# A helical minibinder against a DUF1801 domain

The starting design was a 64-residue minibinder that laid its second and third helices across a patch of strands and loops on its target. That target was a DUF1801 domain-containing protein from a Chloroflexota bacterium, possibly just one domain of the full protein.

Target sequence: MAKSDEVERWFAETRPPSEKAMRRVRDIIVAADRRISEYVKYGTIQFKSDAGDFANFVQVKRAGVNLMLMRGGRLKGRYPHLEGGAVKRIRIADEKEANARKAELTAMVKEWCALQTEGSSDR

Starting binder: MTDEEAERRMRELERELEEARERGERRAMDEVFGRFNRLLDEIENKELSDRVLELYARLYMEVD

The predicted pose of the binder on its target:
Amino acid sequence: MAKSDEVERWFAETRPPSEKAMRRVRDIIVAADRRISEYVKYGTIQFKSDAGDFANFVQVKRAGVNLMLMRGGRLKGRYPHLEGGAVKRIRIADEKEANARKAELTAMVKEWCALQTEGSSDR
Amino acid sequence: MTDEEAERRMRELERELEEARERGERRAMDEVFGRFNRLLDEIENKELSDRVLELYARLYMEVD
């Protein structure tokens, strides 16, 4: 089943200048934990779990990959390339850097998916 | 785009979001957020783009 038809359409329509790097980041995130899913909202690709929206791409027409974690302050692990306050961001310049960040991205996804999964009282 | 124009566009989008929220128009709010995302693509000044990004995220979390 093609879970990413919507996302593939987004890539085809948007044609981000750093598409190879962006696809690599997306692949790393989706592969990091089976509880992650992808969808398109507000003109960009969103990644979510039962804990809520994990991250989305921003500035998609600019060079480089900019990943925003709106609720990244909920993560407690050490992620040296994750920057910001309550809203966290990580910039990845190209596919080589995406590969270099695989372990860090994977760890973030796994921590996110392990957060409280009930969407009831925390909504 | 100039910084002044970007700030004007940012405030216009903020007003439009408030109006859509007051009318309970979810699709209109989604469209405003999409336009925020496109504005972020057009801003050249890094400091300003960071400020617009923080505003976008804050508004998103307030209405989501």
């Amino acid at each position: 089943m093609a879970k990413s038809d919507e996302v593939e359409r987004w890539f085809a329509e948007t044609r981000p200048p750093s598409e190879k790097a962006m696809r690599r980041v997306r692949d790393i995130i989706v592969a990091a934990d089976r509880r992650i899913s992808e969808y398109v909202k507000y003109g960009t690709i969103q990644f979510k779990s039962d804990a809520g929206d994990f991250a989305n791409f921003v500035q998609v027409k600019r060079a480089g990959v900019n990943l925003m974690l709106m609720r990244g302050g909920r993560l407690k692990g050490r992620y040296p390339h994750l920057e910001g306050g309550a809203v966290k961001r990580i910039r990845i310049a190209d596919e080589k850097e995406a590969n270099a960040r695989k372990a860090e991205l994977t760890a973030m996804v796994k921590e996110w998916c392990a957060l409280q999964t009930e969407g009831s009282s925390d909504r | 785009m100039t910084d002044e124009e970007a700030e004007r566009r940012m405030r216009e989008l903020e007003r439009e979001l408030e109006e859509a929220r007051e009318r309970g128009e979810r699709r209109a709010m989604d469209e405003v957020f999409g336009r925020f995302n496109r504005l972020l693509d057009e801003i050249e000044n890094k400091e300003l783009s960071d400020r617009v990004l923080e505003l976008y995220a804050r508004l998103y979390m307030e209405v989501d």

Every structure and effect described here was computed, and none has been confirmed by experiment.

On binder helix 2, D30, F33 and N37 gathered around target Y42, while D41 hydrogen-bonded to the backbone of the target's V60–R62 loop. Helix 3 set L53, Y56, A57, Y60 and M61 against a largely nonpolar surface that included target V58, M68, M70 and V87. Binder D50 formed a salt bridge with target R89, and binder D64 with target K41 and R71. Each new design was made from the best design so far and compared with it.

## Helix 3 and the surface around target M68

What L53→R/E54→D did, basically, was reduce predicted binding. Binder L53 had rested on target V58 and M68, and E54 had only grazed target V87. The new design could not be placed reliably, so its contacts were unknown. Putting a charge on a greasy surface may have been costly, but the two changes could not be separated.

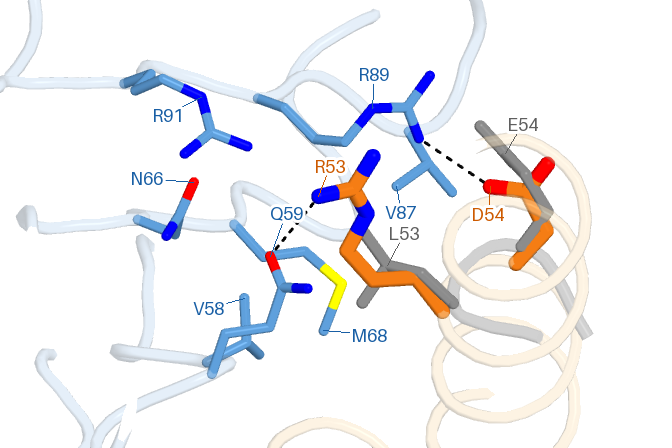
L53→R/E54→D near target V58, M68, V87 and R89, with old side chains in gray, new ones in orange and target residues in blue. The close-ups each come from a single predicted structure, whose polar contacts are dashed; the discussion ignores those that don't recur across predictions.

Grafting E54→D/A57→I onto the starting design loosened its predicted grip, and again no dependable arrangement emerged. Binder A57 had sat against target M70 and V87, where a branched isoleucine might not fit. Since E54→D appeared in both designs, it also remained a suspect.

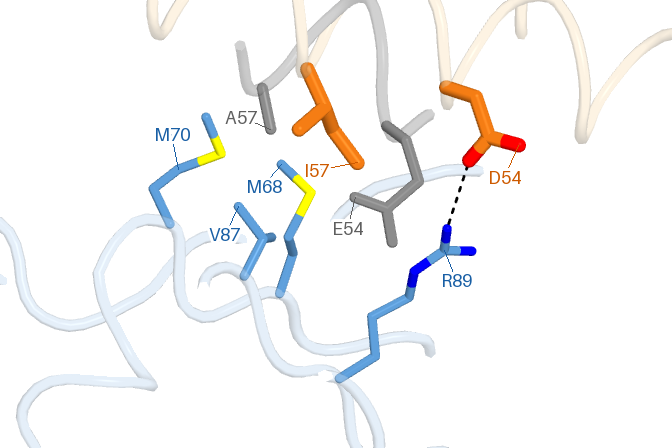
E54→D/A57→I beside target M68, M70 and V87.

Introducing L53→F gave no real shift in predicted binding. The phenylalanine kept leucine's contacts with target V58 and M68 and reached R89. Elsewhere, binder N37 gained a hydrogen bond to the backbone of target F57, while binder D41 lost one to R62. A larger nonpolar group seemed tolerable without being useful, and leucine stayed.

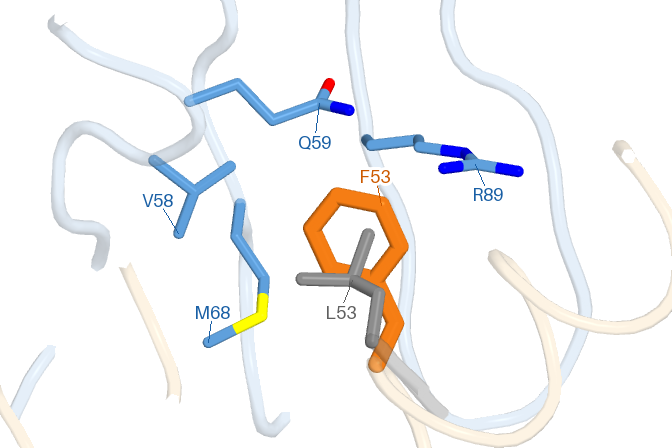
L53→F among target V58, M68 and R89.

## The edge at target Y42 and the binder's loops

Engineered into the starting design, D30→F/E54→F weakened modelled binding. Binder D30 had leaned on target Y42, and E54 lay at the fringe of target V87. Either ring could have crowded the interface, but the binder's position was too uncertain to tell.

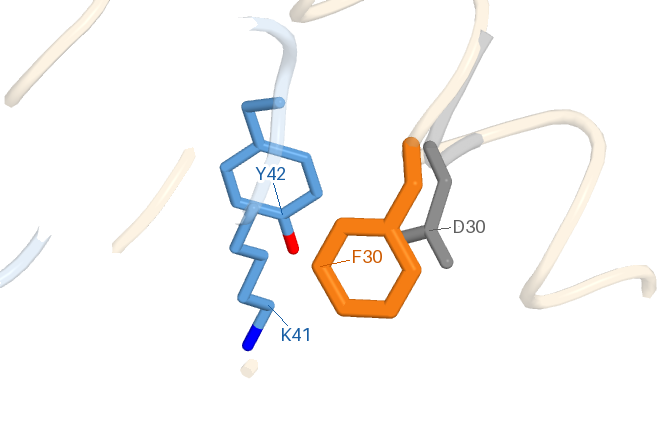
D30→F, laid onto the earlier design's pose, beside target K41 and Y42.

According to the structural model, D30→A increased binding. Alanine still touched target Y42, although binder D41 lost its backbone hydrogen bond to target R62. A methyl group probably suited the aromatic ring better than a carboxylate, which is costly to pull out of water. This became the best design so far.

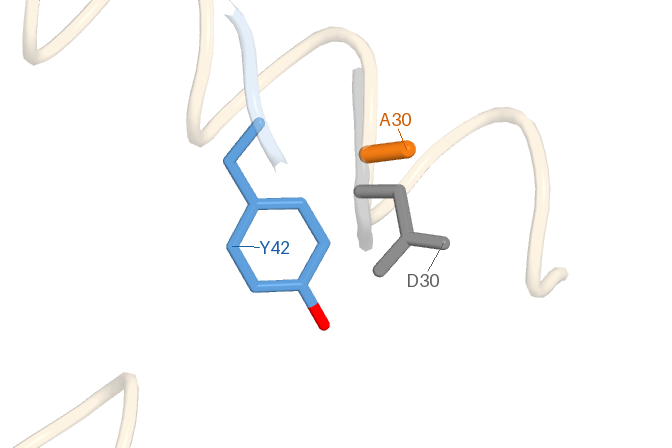
D30→A against target Y42.

With D64→Q, the binder was predicted to hold the target less firmly. In the best design so far, this last binder residue paired with target K41, despite lying near the negative target D53. Glutamine merely touched target R71, and binder Y60 also lost contact with K41. Giving up the salt bridge apparently outweighed any relief from repulsion, so aspartate stayed.

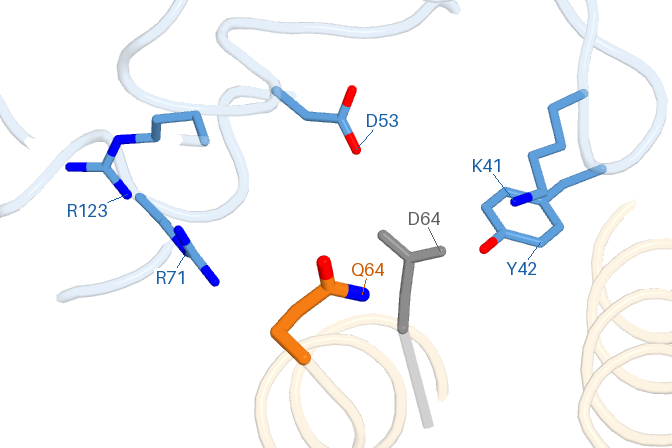
D64→Q near target K41, D53 and R71.

What E44→D did was boost predicted binding. In the loop between binder helices 2 and 3, glutamate had only brushed target R62, whereas the shorter aspartate formed a salt bridge with it. Binder D41 replaced I43 in making a backbone hydrogen bond to R62, and binder S49 gained a hydrogen bond to target R89. Better-placed charge may have helped here, and D44 was carried forward with A30.

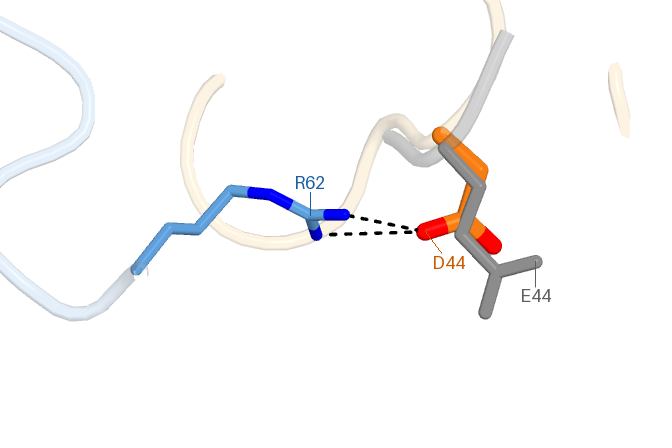
E44→D beside target R62.

## Where helices 2 and 3 meet the target's strands

Grafting L53→Y onto the best design so far loosened its predicted grip sharply. Tyrosine touched the same target residues as leucine did in this background: V58, M68 and R89. However, binder S49 lost its bond to R89, and binder E54 left target V87. Since phenylalanine had been tolerated earlier, the added hydroxyl may have been hard to accommodate.

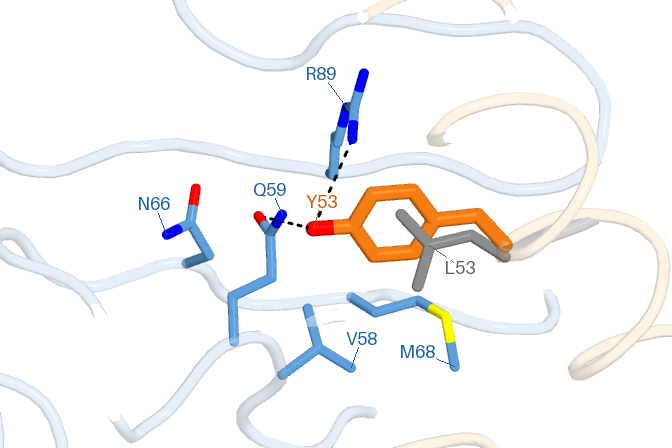
L53→Y near target V58, M68 and R89.

Introducing N37→M/K46→D brought a large improvement in predicted binding. On helix 2, asparagine's hydrogen bond to the backbone of target Y42 gave way to methionine lying against target T44 and V58. On helix 3, a lysine uncomfortably near target R89 became an aspartate paired with target R91. Binder Y56 also moved from target M68 to M70. Added nonpolar contact and better-matched charge were both plausible causes, though neither was tested alone. Both changes joined the best design so far.

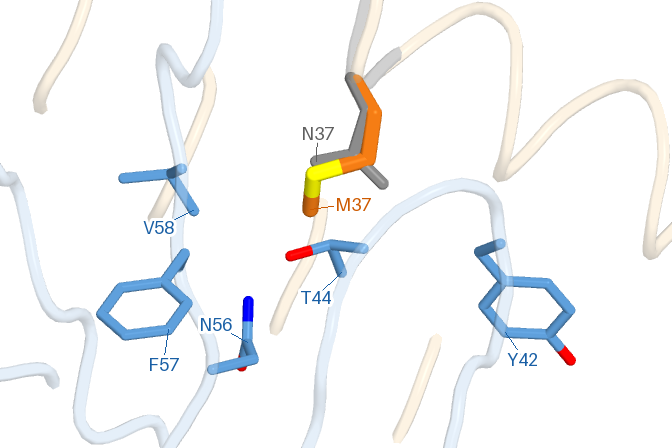
N37→M among target Y42, T44 and V58.

Engineered into that design, F33→H/D41→E greatly weakened modelled binding. Histidine still met target Y42, but with a smaller, more polar ring. Glutamate bonded to the backbone of target Q59 and V60, giving up aspartate's links to K61 and R62. Binder A30 and M37 also lost contact with target Y42 and T44, respectively. Helix 2 seemed less well seated, and either change could have been responsible.

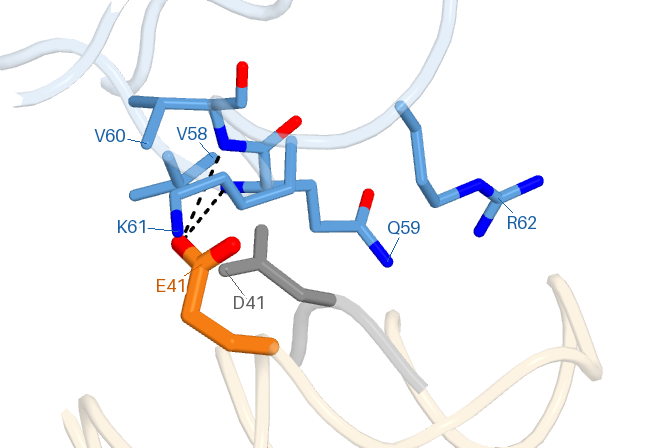
D41→E along the target loop from V58 to R62.

According to the structural model, L53→I left binding essentially unaffected. Isoleucine kept the contact with target M68 and let go of V58, which binder L40 picked up. That handover may explain the even result, and leucine was retained.

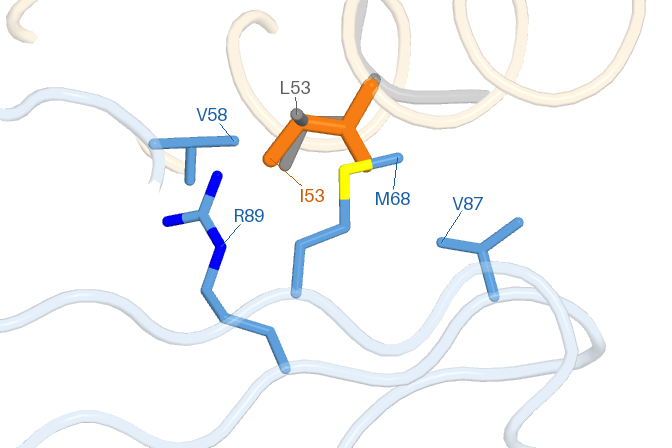
L53→I near target V58 and M68.

With Y56→K, the binder was predicted to hold the target far less firmly. The tyrosine on helix 3 had lain against target M70, but lysine found no lasting partner. Binder Y60 also lost its hydrogen bond to target Q46. The ring probably both covered the methionine and supported its neighbour, jobs poorly suited to a flexible, charged side chain.

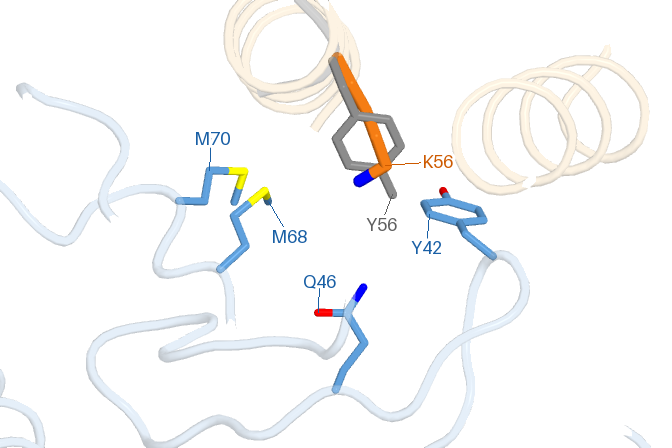
Y56→K near target Q46, M68 and M70.

## The target's Q59–R62 loop and the helix 3 face

What D41→A did was cut predicted binding severely. Binder D41 had tied the end of helix 2 to the backbone of target V60, K61 and R62, whereas alanine only touched K61. The binder settled in a different position, and its L40 and I43 lost their backbone hydrogen bonds to target Q59. New links from binder D44 and D46 to target R62 did not compensate. The aspartate appeared to anchor this whole stretch.

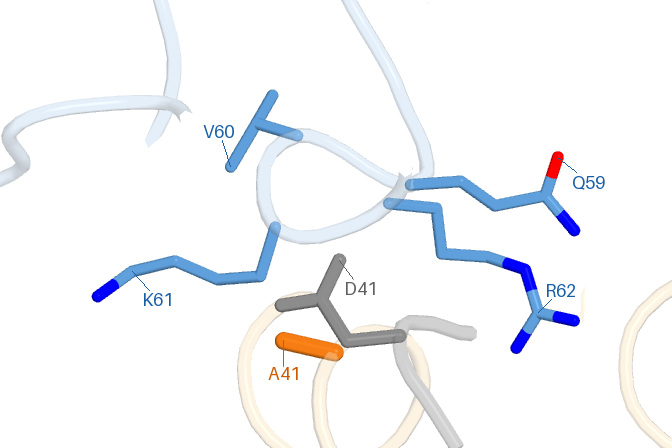
D41→A beside target Q59, V60, K61 and R62.

Grafting D44→E onto the best design so far left its predicted grip about the same. Restoring the original glutamate reduced the salt bridge with target R62 to a glancing contact. The earlier benefit of aspartate may therefore have depended on the background, perhaps mattering less once M37 and D46 were present. D44 was kept.

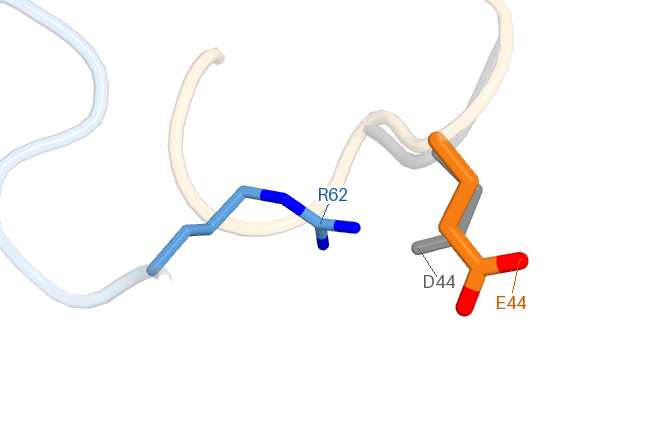
D44→E next to target R62.

Introducing E54→R produced no appreciable shift in predicted binding. Both side chains leaned on target V87, presumably through their carbon stems. Charge seemed to matter little at this edge of helix 3, and glutamate stayed.

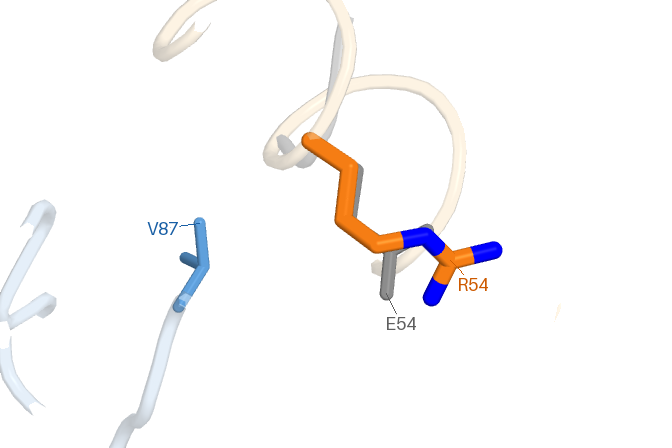
E54→R beside target V87.

Engineered into the design that now carried M37 and D46, L53→Y again loosened modelled binding, though less drastically. Tyrosine kept target V58 and M68, added M70 and V87, and hydrogen-bonded to target N56. Meanwhile, binder Y56 lost target M70, A30 lost Y42, and S49 again lost R89. Even with a partner for its hydroxyl, tyrosine seemed to gain contacts at the expense of other binder residues.

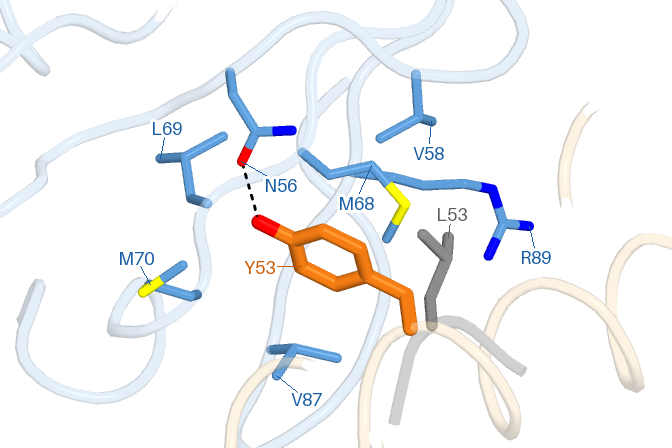
L53→Y among target N56, V58, M68, M70 and V87.

## Around target K41, Y42 and M68

According to the structural model, Y60→R decreased binding by a wide margin. Binder Y60 had touched target Y42 and M70 while hydrogen-bonding to target Q46 and D53. Arginine kept the first two contacts and formed a salt bridge with D53, but lost Q46, and hydrogen bonds elsewhere rearranged. The charge pair apparently could not replace a rigid ring with a well-placed hydroxyl.

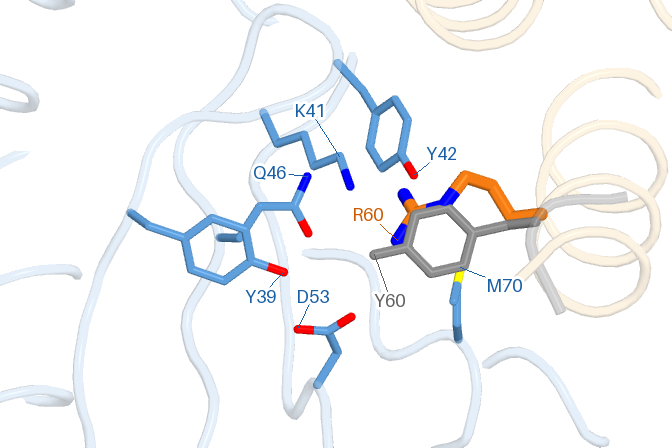
Y60→R among target Y42, Q46, D53 and M70.

With A30→L, the binder was expected to hold the target much less firmly. Leucine still touched target Y42, but binder M37 lost target T44, Y60 lost its bond to Q46, and binder R26 came near the similarly charged target K41. The extra bulk probably nudged the helices out of place, suggesting that alanine's small size mattered as well as its nonpolar character.

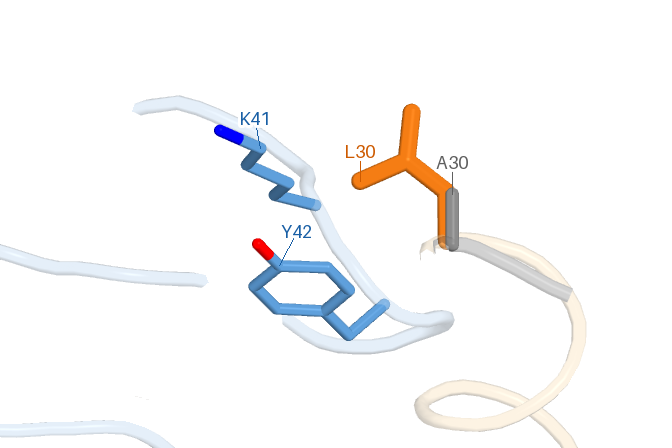
A30→L beside target K41 and Y42.

What L53→I/D64→H did, basically, was leave predicted binding as it was. Isoleucine touched target M68 and R89, with binder L40 again covering V58. Binder D64 no longer had a consistent partner in this background, while histidine hydrogen-bonded to target K41 and Y42. Since L53→I alone had been neutral, those new bonds seemed to add little, and neither change was kept.

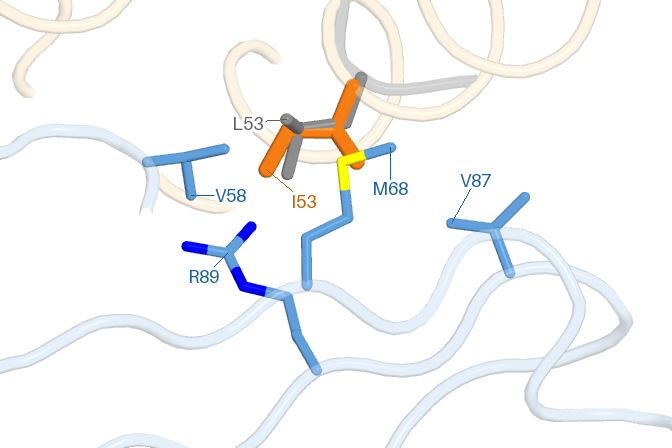
L53→I near target V58, M68 and R89.

## What this target wants

The best design overall carried D30→A/N37→M/E44→D/K46→D. It had a confidently modelled interface and was predicted to bind far better than the start.

Final binder: MTDEEAERRMRELERELEEARERGERRAMAEVFGRFMRLLDEIDNDELSDRVLELYARLYMEVD

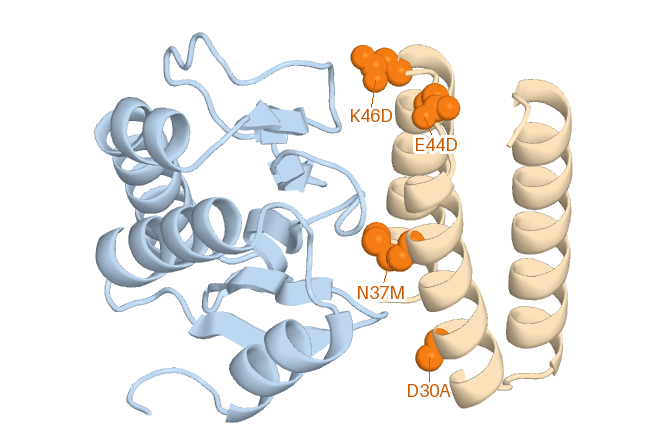
The final complex, with the target in pale blue, the binder in pale orange and side chains that differ from the start as orange spheres.

The predictions favored three binder residues that were each very costly to replace: aspartate at 41 for the backbone of the target's V60–R62 loop, tyrosine at 56 over target M70, and tyrosine at 60 linking target Y42, M70, Q46 and D53. Beside target Y42, they favored a small alanine at binder position 30. Position 53 suited leucine, isoleucine or phenylalanine against the surface around target M68. F33 and A57 remained in place, though neither was varied alone.

Methionine at binder position 37, against target T44 and V58, and aspartate at 46, facing target R91, were favored as a pair. Acidic binder residues generally complemented the target's arginines, with D50 meeting R89 and D44 meeting R62, although glutamate eventually served as well at 44. Position 54 tolerated either charge, and the role of 64 varied with the background.

The predictions disfavored leucine at binder position 30, tyrosine at 53, loss of the carboxylate at 41, and positive side chains in place of the rings at 56 and 60. New contacts offered little when they disturbed those already holding the two helices on the target.